The target is PTS sugar transporter subunit IIA from a Verrucomicrobiota bacterium.

Target sequence: MNRKAVELLRSATFISKLGAPSILDGIEKMLAAVAGNPAVLDLNSFRRAVLERQKMNPPFAPSGVAFPHARTDAVQALVVGVATLASPLPADAINIRLMFLIGIPKTATQEYLELMSFLTRNLRTPSAVEELCRITDKDQFLGALAAS

Starting binder sequence: MNVYEVLFDGLAKEFEPTSLSRAIKAVRKAKKFQKKNAKETLKILQQFLDFTEEELKEVEKEIN

Folding the sequences together gives this model.
Amino acid sequence: MNRKAVELLRSATFISKLGAPSILDGIEKMLAAVAGNPAVLDLNSFRRAVLERQKMNPPFAPSGVAFPHARTDAVQALVVGVATLASPLPADAINIRLMFLIGIPKTATQEYLELMSFLTRNLRTPSAVEELCRITDKDQFLGALAAS
Amino acid sequence: MNVYEVLFDGLAKEFEPTSLSRAIKAVRKAKKFQKKNAKETLKILQQFLDFTEEELKEVEKEIN
């Protein structure tokens, strides 16, 4: 079990049933939700970096998870936001149901890789993702995710 | 175990100082099984790590 990844997620901003007409709109809403996190030094710079990666190389997993992120000095520590979507959003051949917004400073590359290892192991199939997305309570969601 | 699990498990367990060295190590491991696995691994790495054009060319040489 990755204790560091679970601890990071415990402090994450959590949005249940996020309503959004598109993935980019969802990302904007998640950015707004993490704006108050004191690790966010420059929200506009963080936002620009996330949107640029999303435009060039959108990080989607086949199980229906999006990982909008930026490796940027606009954050001073790992910033994590989690949203289950009210309705699936199409991304090519994938329907996105779950989104992890991640801000990564240079100093947190190892933490980021450990978080991704945990997430990819525990979110490997569409059915696992769909079951998690039915959970609206943050603590119950994280407990189910960690038990996966 | 899918490509994402294998890749991030390796990246998390095996420290490398740069995106380039991470990519070369991951691509070499994938290539041991099949060349197409190395190409898929690099495609995924580009979604999650940062590379210059020169670094990408260097990693692609490793695949070929």

All structures here are computed, and every effect on binding is a prediction drawn from them that no experiment has tested.

## Glu5Asp + Phe48Ser

The starting binder is our first reference, and against it Glu5Asp + Phe48Ser has much weaker predicted binding. In the reference, Glu5 on helix 1 forms a salt bridge with target Arg124, while Phe48 on helix 3 nestles among target Pro59, Phe67, His69 and Met116. The variant cannot be placed reliably on the target. Either shortening the acid or removing the ring could be responsible.

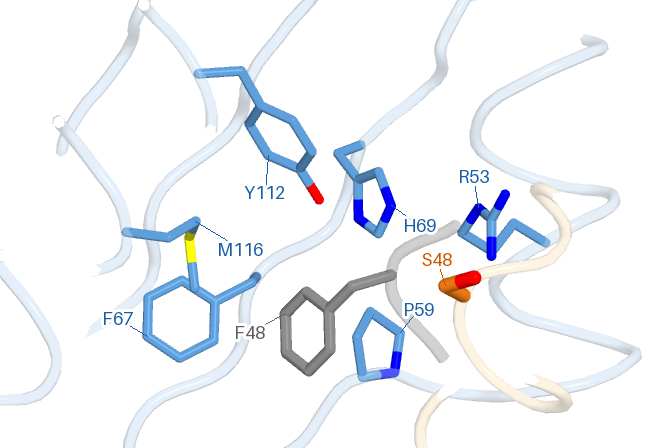
Phe48Ser laid onto the reference pose near target Pro59, Phe67, His69 and Met116, with the old side chain gray, the new one orange and target residues blue. Here and below, any dashes link polar atoms that lie close in one sampled model; the text counts only contacts that most of the models share.

## Asp9Ala + Asp50Tyr

With Asp9Ala + Asp50Tyr, the binder is far less likely to bind, by the model. Position 9 only grazes target Ser117 before and after. Binder Asp50, in a loop, pairs with target Arg53 and Arg71; tyrosine instead lies against those arginines, His69 and Ala70, and hydrogen-bonds to the Arg71 backbone. Losing the charge pairing is a plausible cost, though the alanine may contribute.

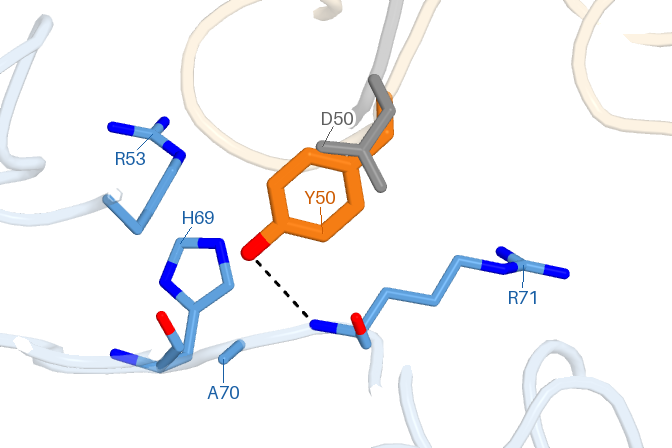
Asp50Tyr with target Arg53, His69, Ala70 and Arg71.

## Glu5Asp + Leu49Phe

Glu5Asp + Leu49Phe makes predicted binding much weaker. The reference's Glu5 rests against target Arg121 and Arg124, whereas its loop residue Leu49 just brushes target Arg53 and Arg71. No dependable binding arrangement emerges for the variant. Aspartate may fall short of Arg124, or phenylalanine may crowd the loop, and this pair cannot separate those possibilities.

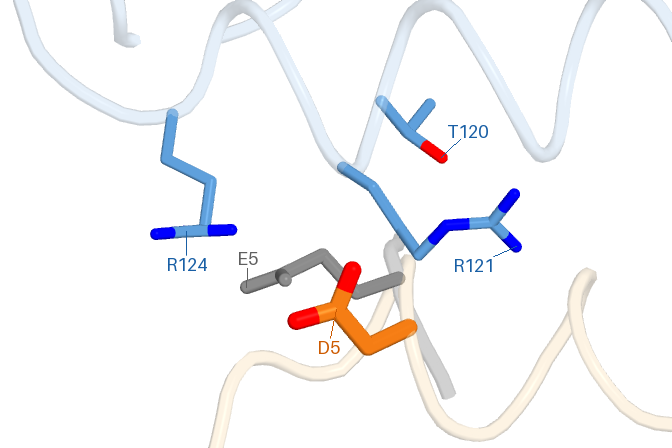
Glu5Asp beside target Thr120, Arg121 and Arg124.

## Asp9Met

Predicted binding is weaker with Asp9Met, on helix 1. Methionine skims target Ser117 just as aspartate does. Elsewhere, binder Arg22 is no longer close to target Arg71, which should, if anything, ease repulsion between positive charges. The contacts do not explain the decline.

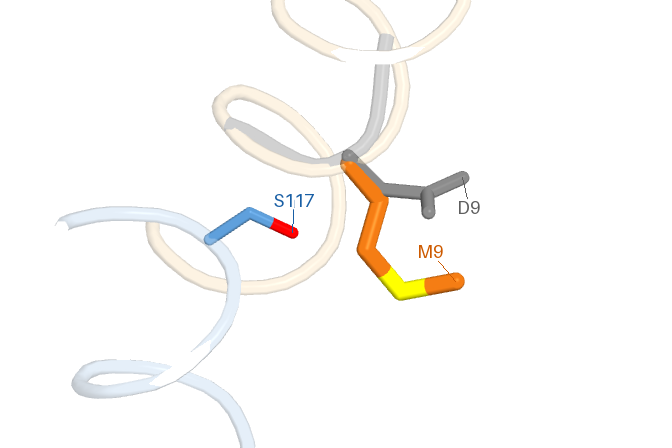
Asp9Met next to target Ser117.

## Phe8Arg

The Phe8Arg variant is, by the model, much less likely to bind. Phe8 projects from binder helix 1 onto a target helix, covering Leu113, Met116, Ser117 and Thr120. With arginine there, the binder's position becomes uncertain. A flexible, charged side chain is probably a poor replacement for a ring on this largely nonpolar patch.

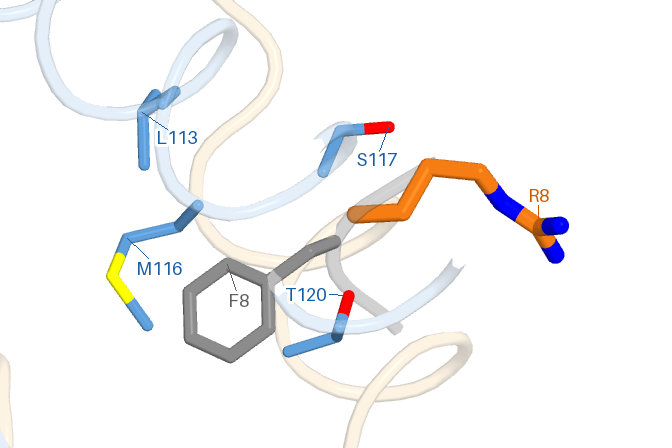
Phe8Arg laid onto the reference pose, with target Leu113, Met116, Ser117 and Thr120.

## Phe48Leu + Leu49Asn

Combining Phe48Leu + Leu49Asn, where helix 3 runs into a loop, leaves predicted binding far weaker. There is no trustworthy pose from which to read new contacts. Leucine is hydrophobic but may not fill the space Phe48 occupies against target Pro59, Phe67, His69 and Met116. Leu49 hardly meets the target, yet asparagine could alter the loop, so the loss cannot be assigned to position 48 alone.

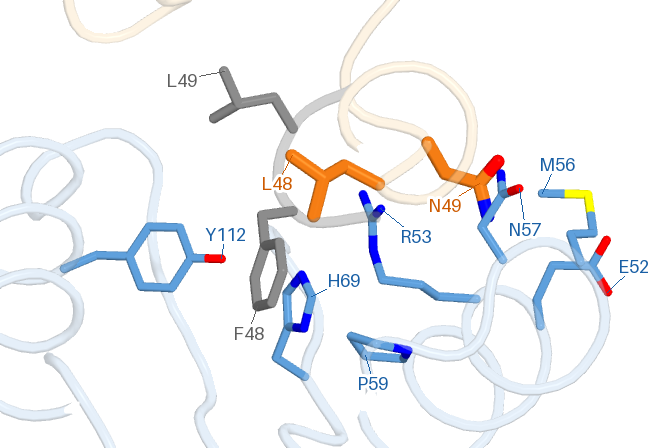
Phe48Leu + Leu49Asn laid onto the reference pose, near target Arg53, Pro59, His69 and Tyr112.

## Glu5Lys

On its own, Glu5Lys gives much weaker predicted binding. It puts a positive charge where the binder's glutamate lies against target Arg121 and pairs with Arg124, and the resulting complex is poorly defined. The likely cost is trading an attraction to these arginines for a repulsion.

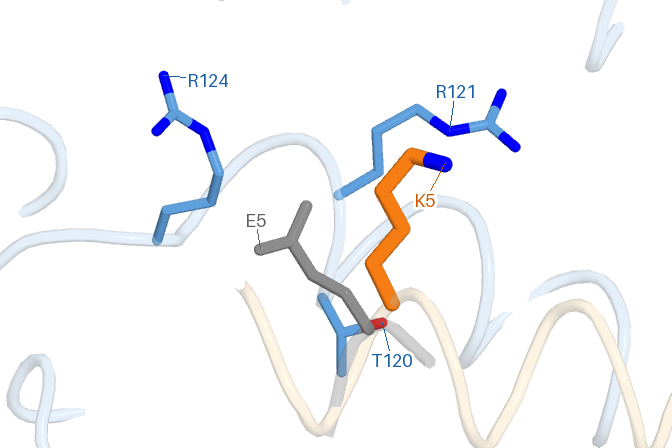
Glu5Lys with target Thr120, Arg121 and Arg124.

## Phe8Met

Phe8Met makes the binder far less likely to bind, by the model. Although methionine preserves hydrophobic character opposite target Leu113 and Met116, the variant finds no convincing placement. Taken with Phe8Arg, this suggests that the patch needs the breadth and rigidity of the ring as well as its greasiness.

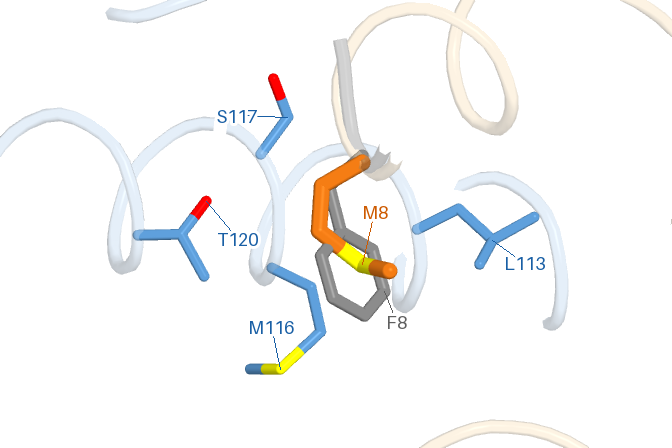
Phe8Met with target Leu113, Met116, Ser117 and Thr120.

## Asp9Thr

For Asp9Thr, predicted binding is weaker than the reference's. Threonine turns a glancing contact with target Ser117 into a hydrogen bond, while binder Glu5 loses its close packing against target Arg124. Since methionine also does worse here, as does the pair containing alanine, aspartate may contribute something the direct contacts miss, perhaps through its charge.

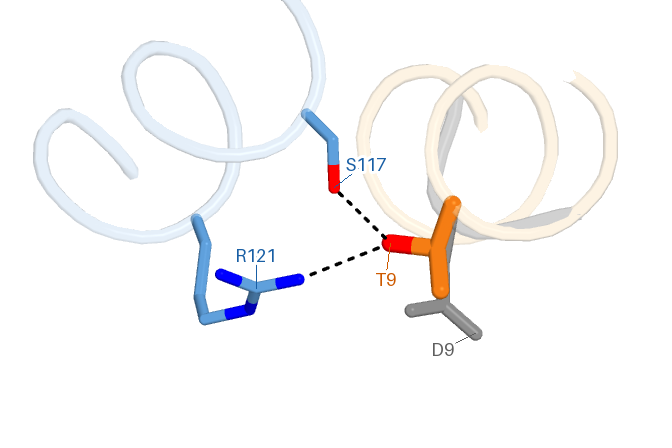
Asp9Thr near target Ser117 and Arg121.

## Val59Ile

Val59Ile gives stronger predicted binding, and this variant becomes the reference. The position is on helix 4, and neither side chain makes lasting contact with the target. The only interface change is that binder Ala12 no longer rests on target Leu113, which does not explain a gain. The extra methyl group might improve packing within the binder itself.

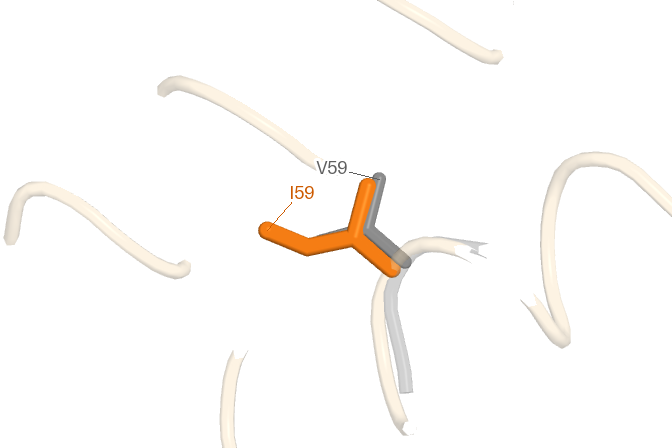
Val59Ile, with no target residue near enough to draw.

## Ser21Ala

Adding Ser21Ala to the new reference makes it less likely to bind, by the model. Neither serine nor alanine at this helix 2 position engages the target consistently, so the contacts offer no explanation. Alanine generally favors helices, but that rule of thumb fails to anticipate this result, and Ser21 stays.

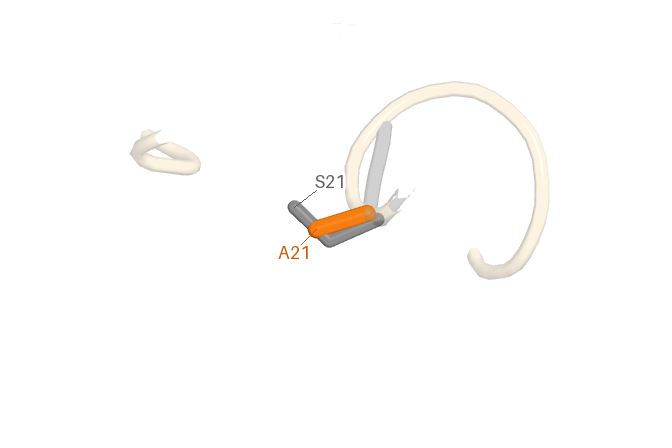
Ser21Ala, with no target residue within drawing distance.

## Glu14Ser + Thr52Ser

With Glu14Ser + Thr52Ser, predicted binding is stronger, and both join Val59Ile in the reference. Position 14 on helix 1 and position 52 in a loop have no persistent target contact before or after. Elsewhere, binder Ala12 settles back against target Leu113, and binder Arg22 gains a hydrogen bond to target Gln110. A small adjustment in how the binder sits may be the benefit, though neither substitution can be credited alone.

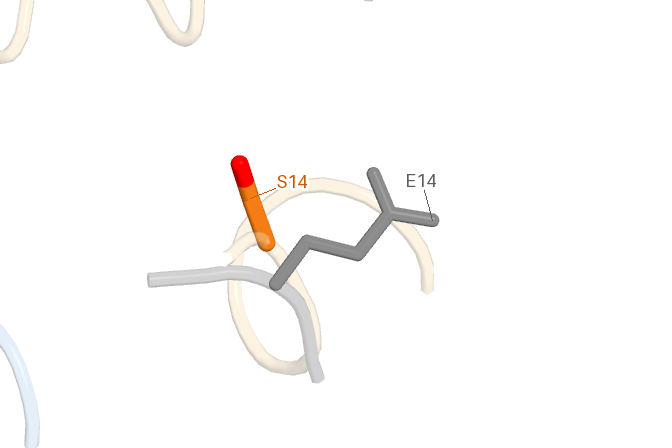
Glu14Ser, with no target residue close enough to show.

## Glu5Lys + Asp50Asn

The Glu5Lys + Asp50Asn variant is less likely to bind, by the model, and is set aside. Lys5 still touches target Arg121 but has no salt bridge to Arg124. Asn50 hydrogen-bonds to target Arg53 and lies against Arg71, replacing charge pairs with neutral contacts, and binder Tyr4 loses touch with target Ala61. Removing acids opposite arginines probably accounts for the decline. It is milder than with Glu5Lys alone, but the reference has changed, so this does not show that asparagine compensates.

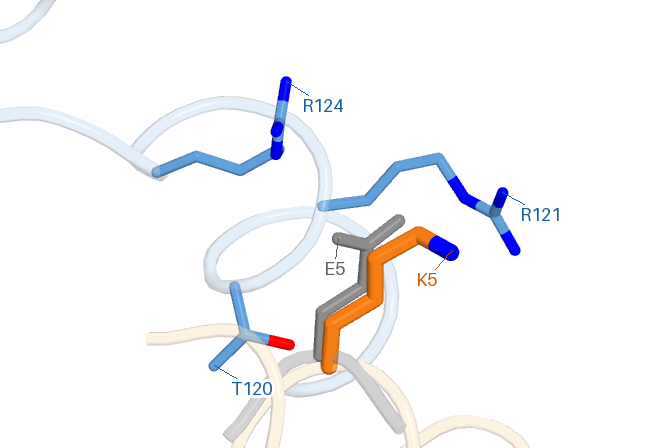
Glu5Lys alongside target Thr120, Arg121 and Arg124.

## Ser19Asp

Ser19Asp makes the binder more likely to bind, by the model, and is carried into the reference. Serine on helix 2 scarcely reaches target Arg71, whereas aspartate forms a salt bridge with it. Binder Phe15 also comes to rest on target Gln110.

In exchange, hydrogen bonds are lost from binder Arg22 to target Gln110 and from binder Gln47 to the backbone of target Pro58, and Arg22 now sits near the like charge of Arg71. The new contacts apparently outweigh this, and the acid may also soften the repulsion between the arginines.

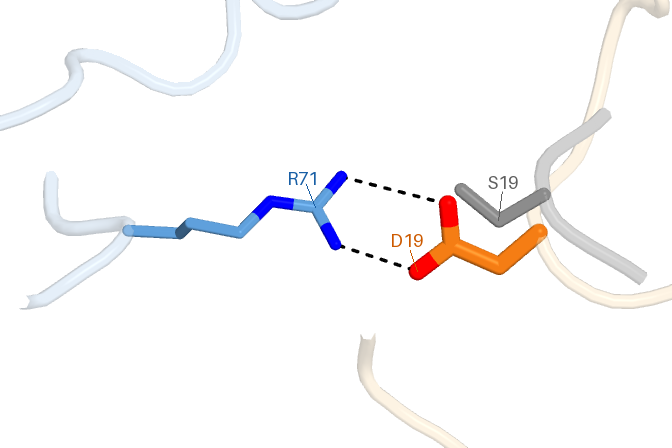
Ser19Asp beside target Arg71.

## Tyr4Thr + Gln47Val

Predicted binding becomes much weaker with Tyr4Thr + Gln47Val. Tyr4 on helix 1 hydrogen-bonds to the backbone of target Phe60 and spans Ala61, Pro62 and Thr120; threonine keeps only Thr120. On helix 3, Val47 retains the backbone hydrogen bond to target Arg53 and the contact with Pro59, but loses Asn57. Binder Asn2 also loses its hydrogen bond to the backbone of target Arg124. The missing tyrosine looks like the larger cost, although no variant isolates it.

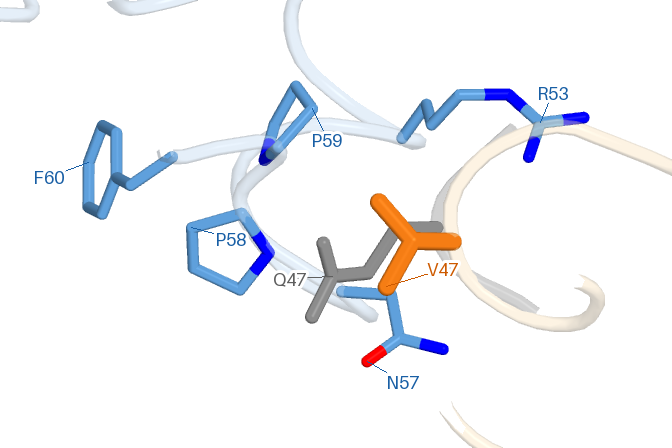
Gln47Val with target Arg53, Asn57, Pro58, Pro59 and Phe60.

## Asp19Glu

Lengthening the acid with Asp19Glu weakens predicted binding, so aspartate remains. Glutamate keeps the salt bridge to target Arg71 and also touches Thr109, and the hydrogen bonds that binder Arg22 and Gln47 lost with Ser19Asp return. However, binder Phe15 comes off target Gln110, and Arg22 moves away from target Leu113 and Arg71. The longer side chain may shift the binder, giving up packing that matters more than the recovered polar contacts.

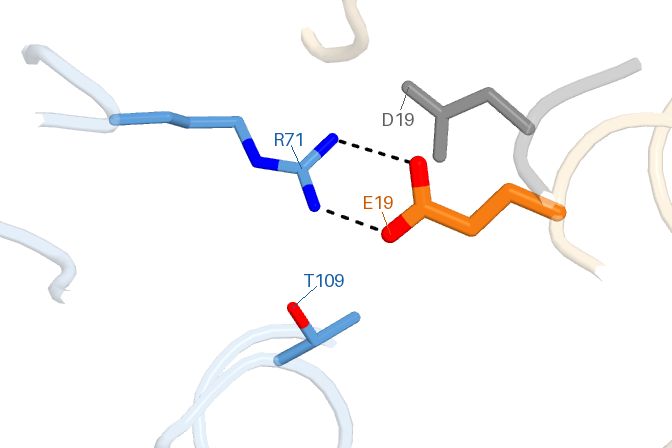
Asp19Glu with target Arg71 and Thr109.

## Phe15Met

Phe15Met leaves predicted binding essentially unchanged, and the reference keeps phenylalanine. From this binder loop, methionine leans on target Gln110 much as the ring does. Unlike position 8, this contact seems not to depend on an aromatic side chain.

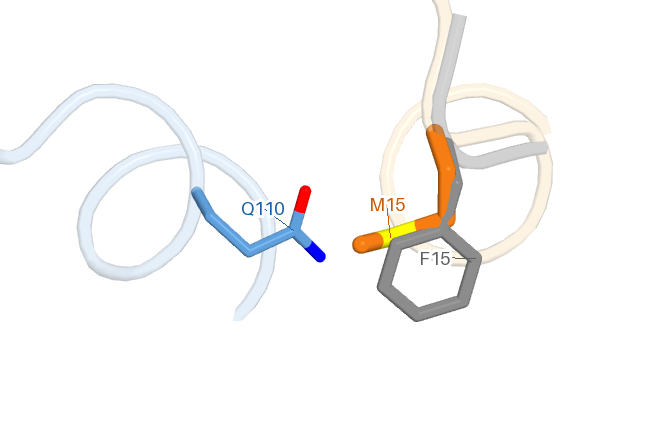
Phe15Met next to target Gln110.

## The resulting design and the target's preferences

The best design of the run carries Glu14Ser + Ser19Asp + Thr52Ser + Val59Ile. Its predicted binding is much stronger than the starting binder's, and its interface is modeled with confidence.

Final binder sequence: MNVYEVLFDGLAKSFEPTDLSRAIKAVRKAKKFQKKNAKETLKILQQFLDFSEEELKEIEKEIN

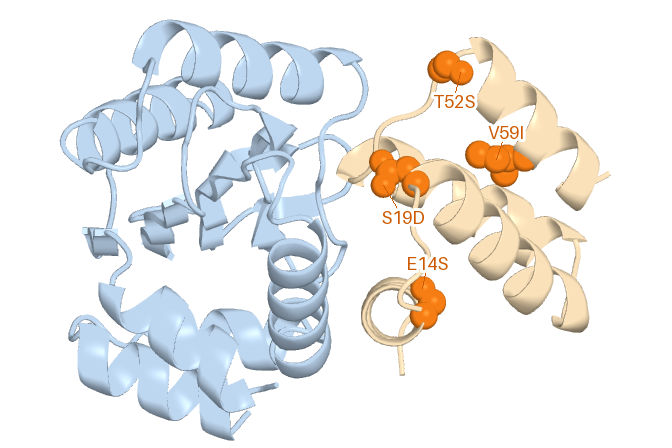
The whole final complex, with the target pale blue, the binder pale orange and side chains that differ from the start as orange spheres.

The predictions favor a binder with aromatic anchors. Binder Phe8, on the target helix around Leu113 and Met116, is the clearest case, since neither arginine nor methionine can replace it. Binder Phe48, among target Pro59, Phe67, His69 and Met116, and binder Tyr4, along the target loop from Phe60 to Pro62, also appear important, though that evidence comes from paired substitutions. Binder position 15 accepts phenylalanine or methionine.

Around those anchors, the predictions favor acids facing the target's arginines: binder Glu5 for Arg124, Asp50 for Arg53 and Arg71, and Asp19 for Arg71. Length counts too, with aspartate preferred at 19 and, less certainly, glutamate at 5. They also favor keeping binder Asp9 and Ser21, and adopting Ile59 and the Ser14 and Ser52 pair, although these have little or no direct contact with the target.

By the model, the changes to avoid are removing the anchoring rings, neutralizing or reversing the acids, and accepting an extra hydrogen bond at the expense of existing packing.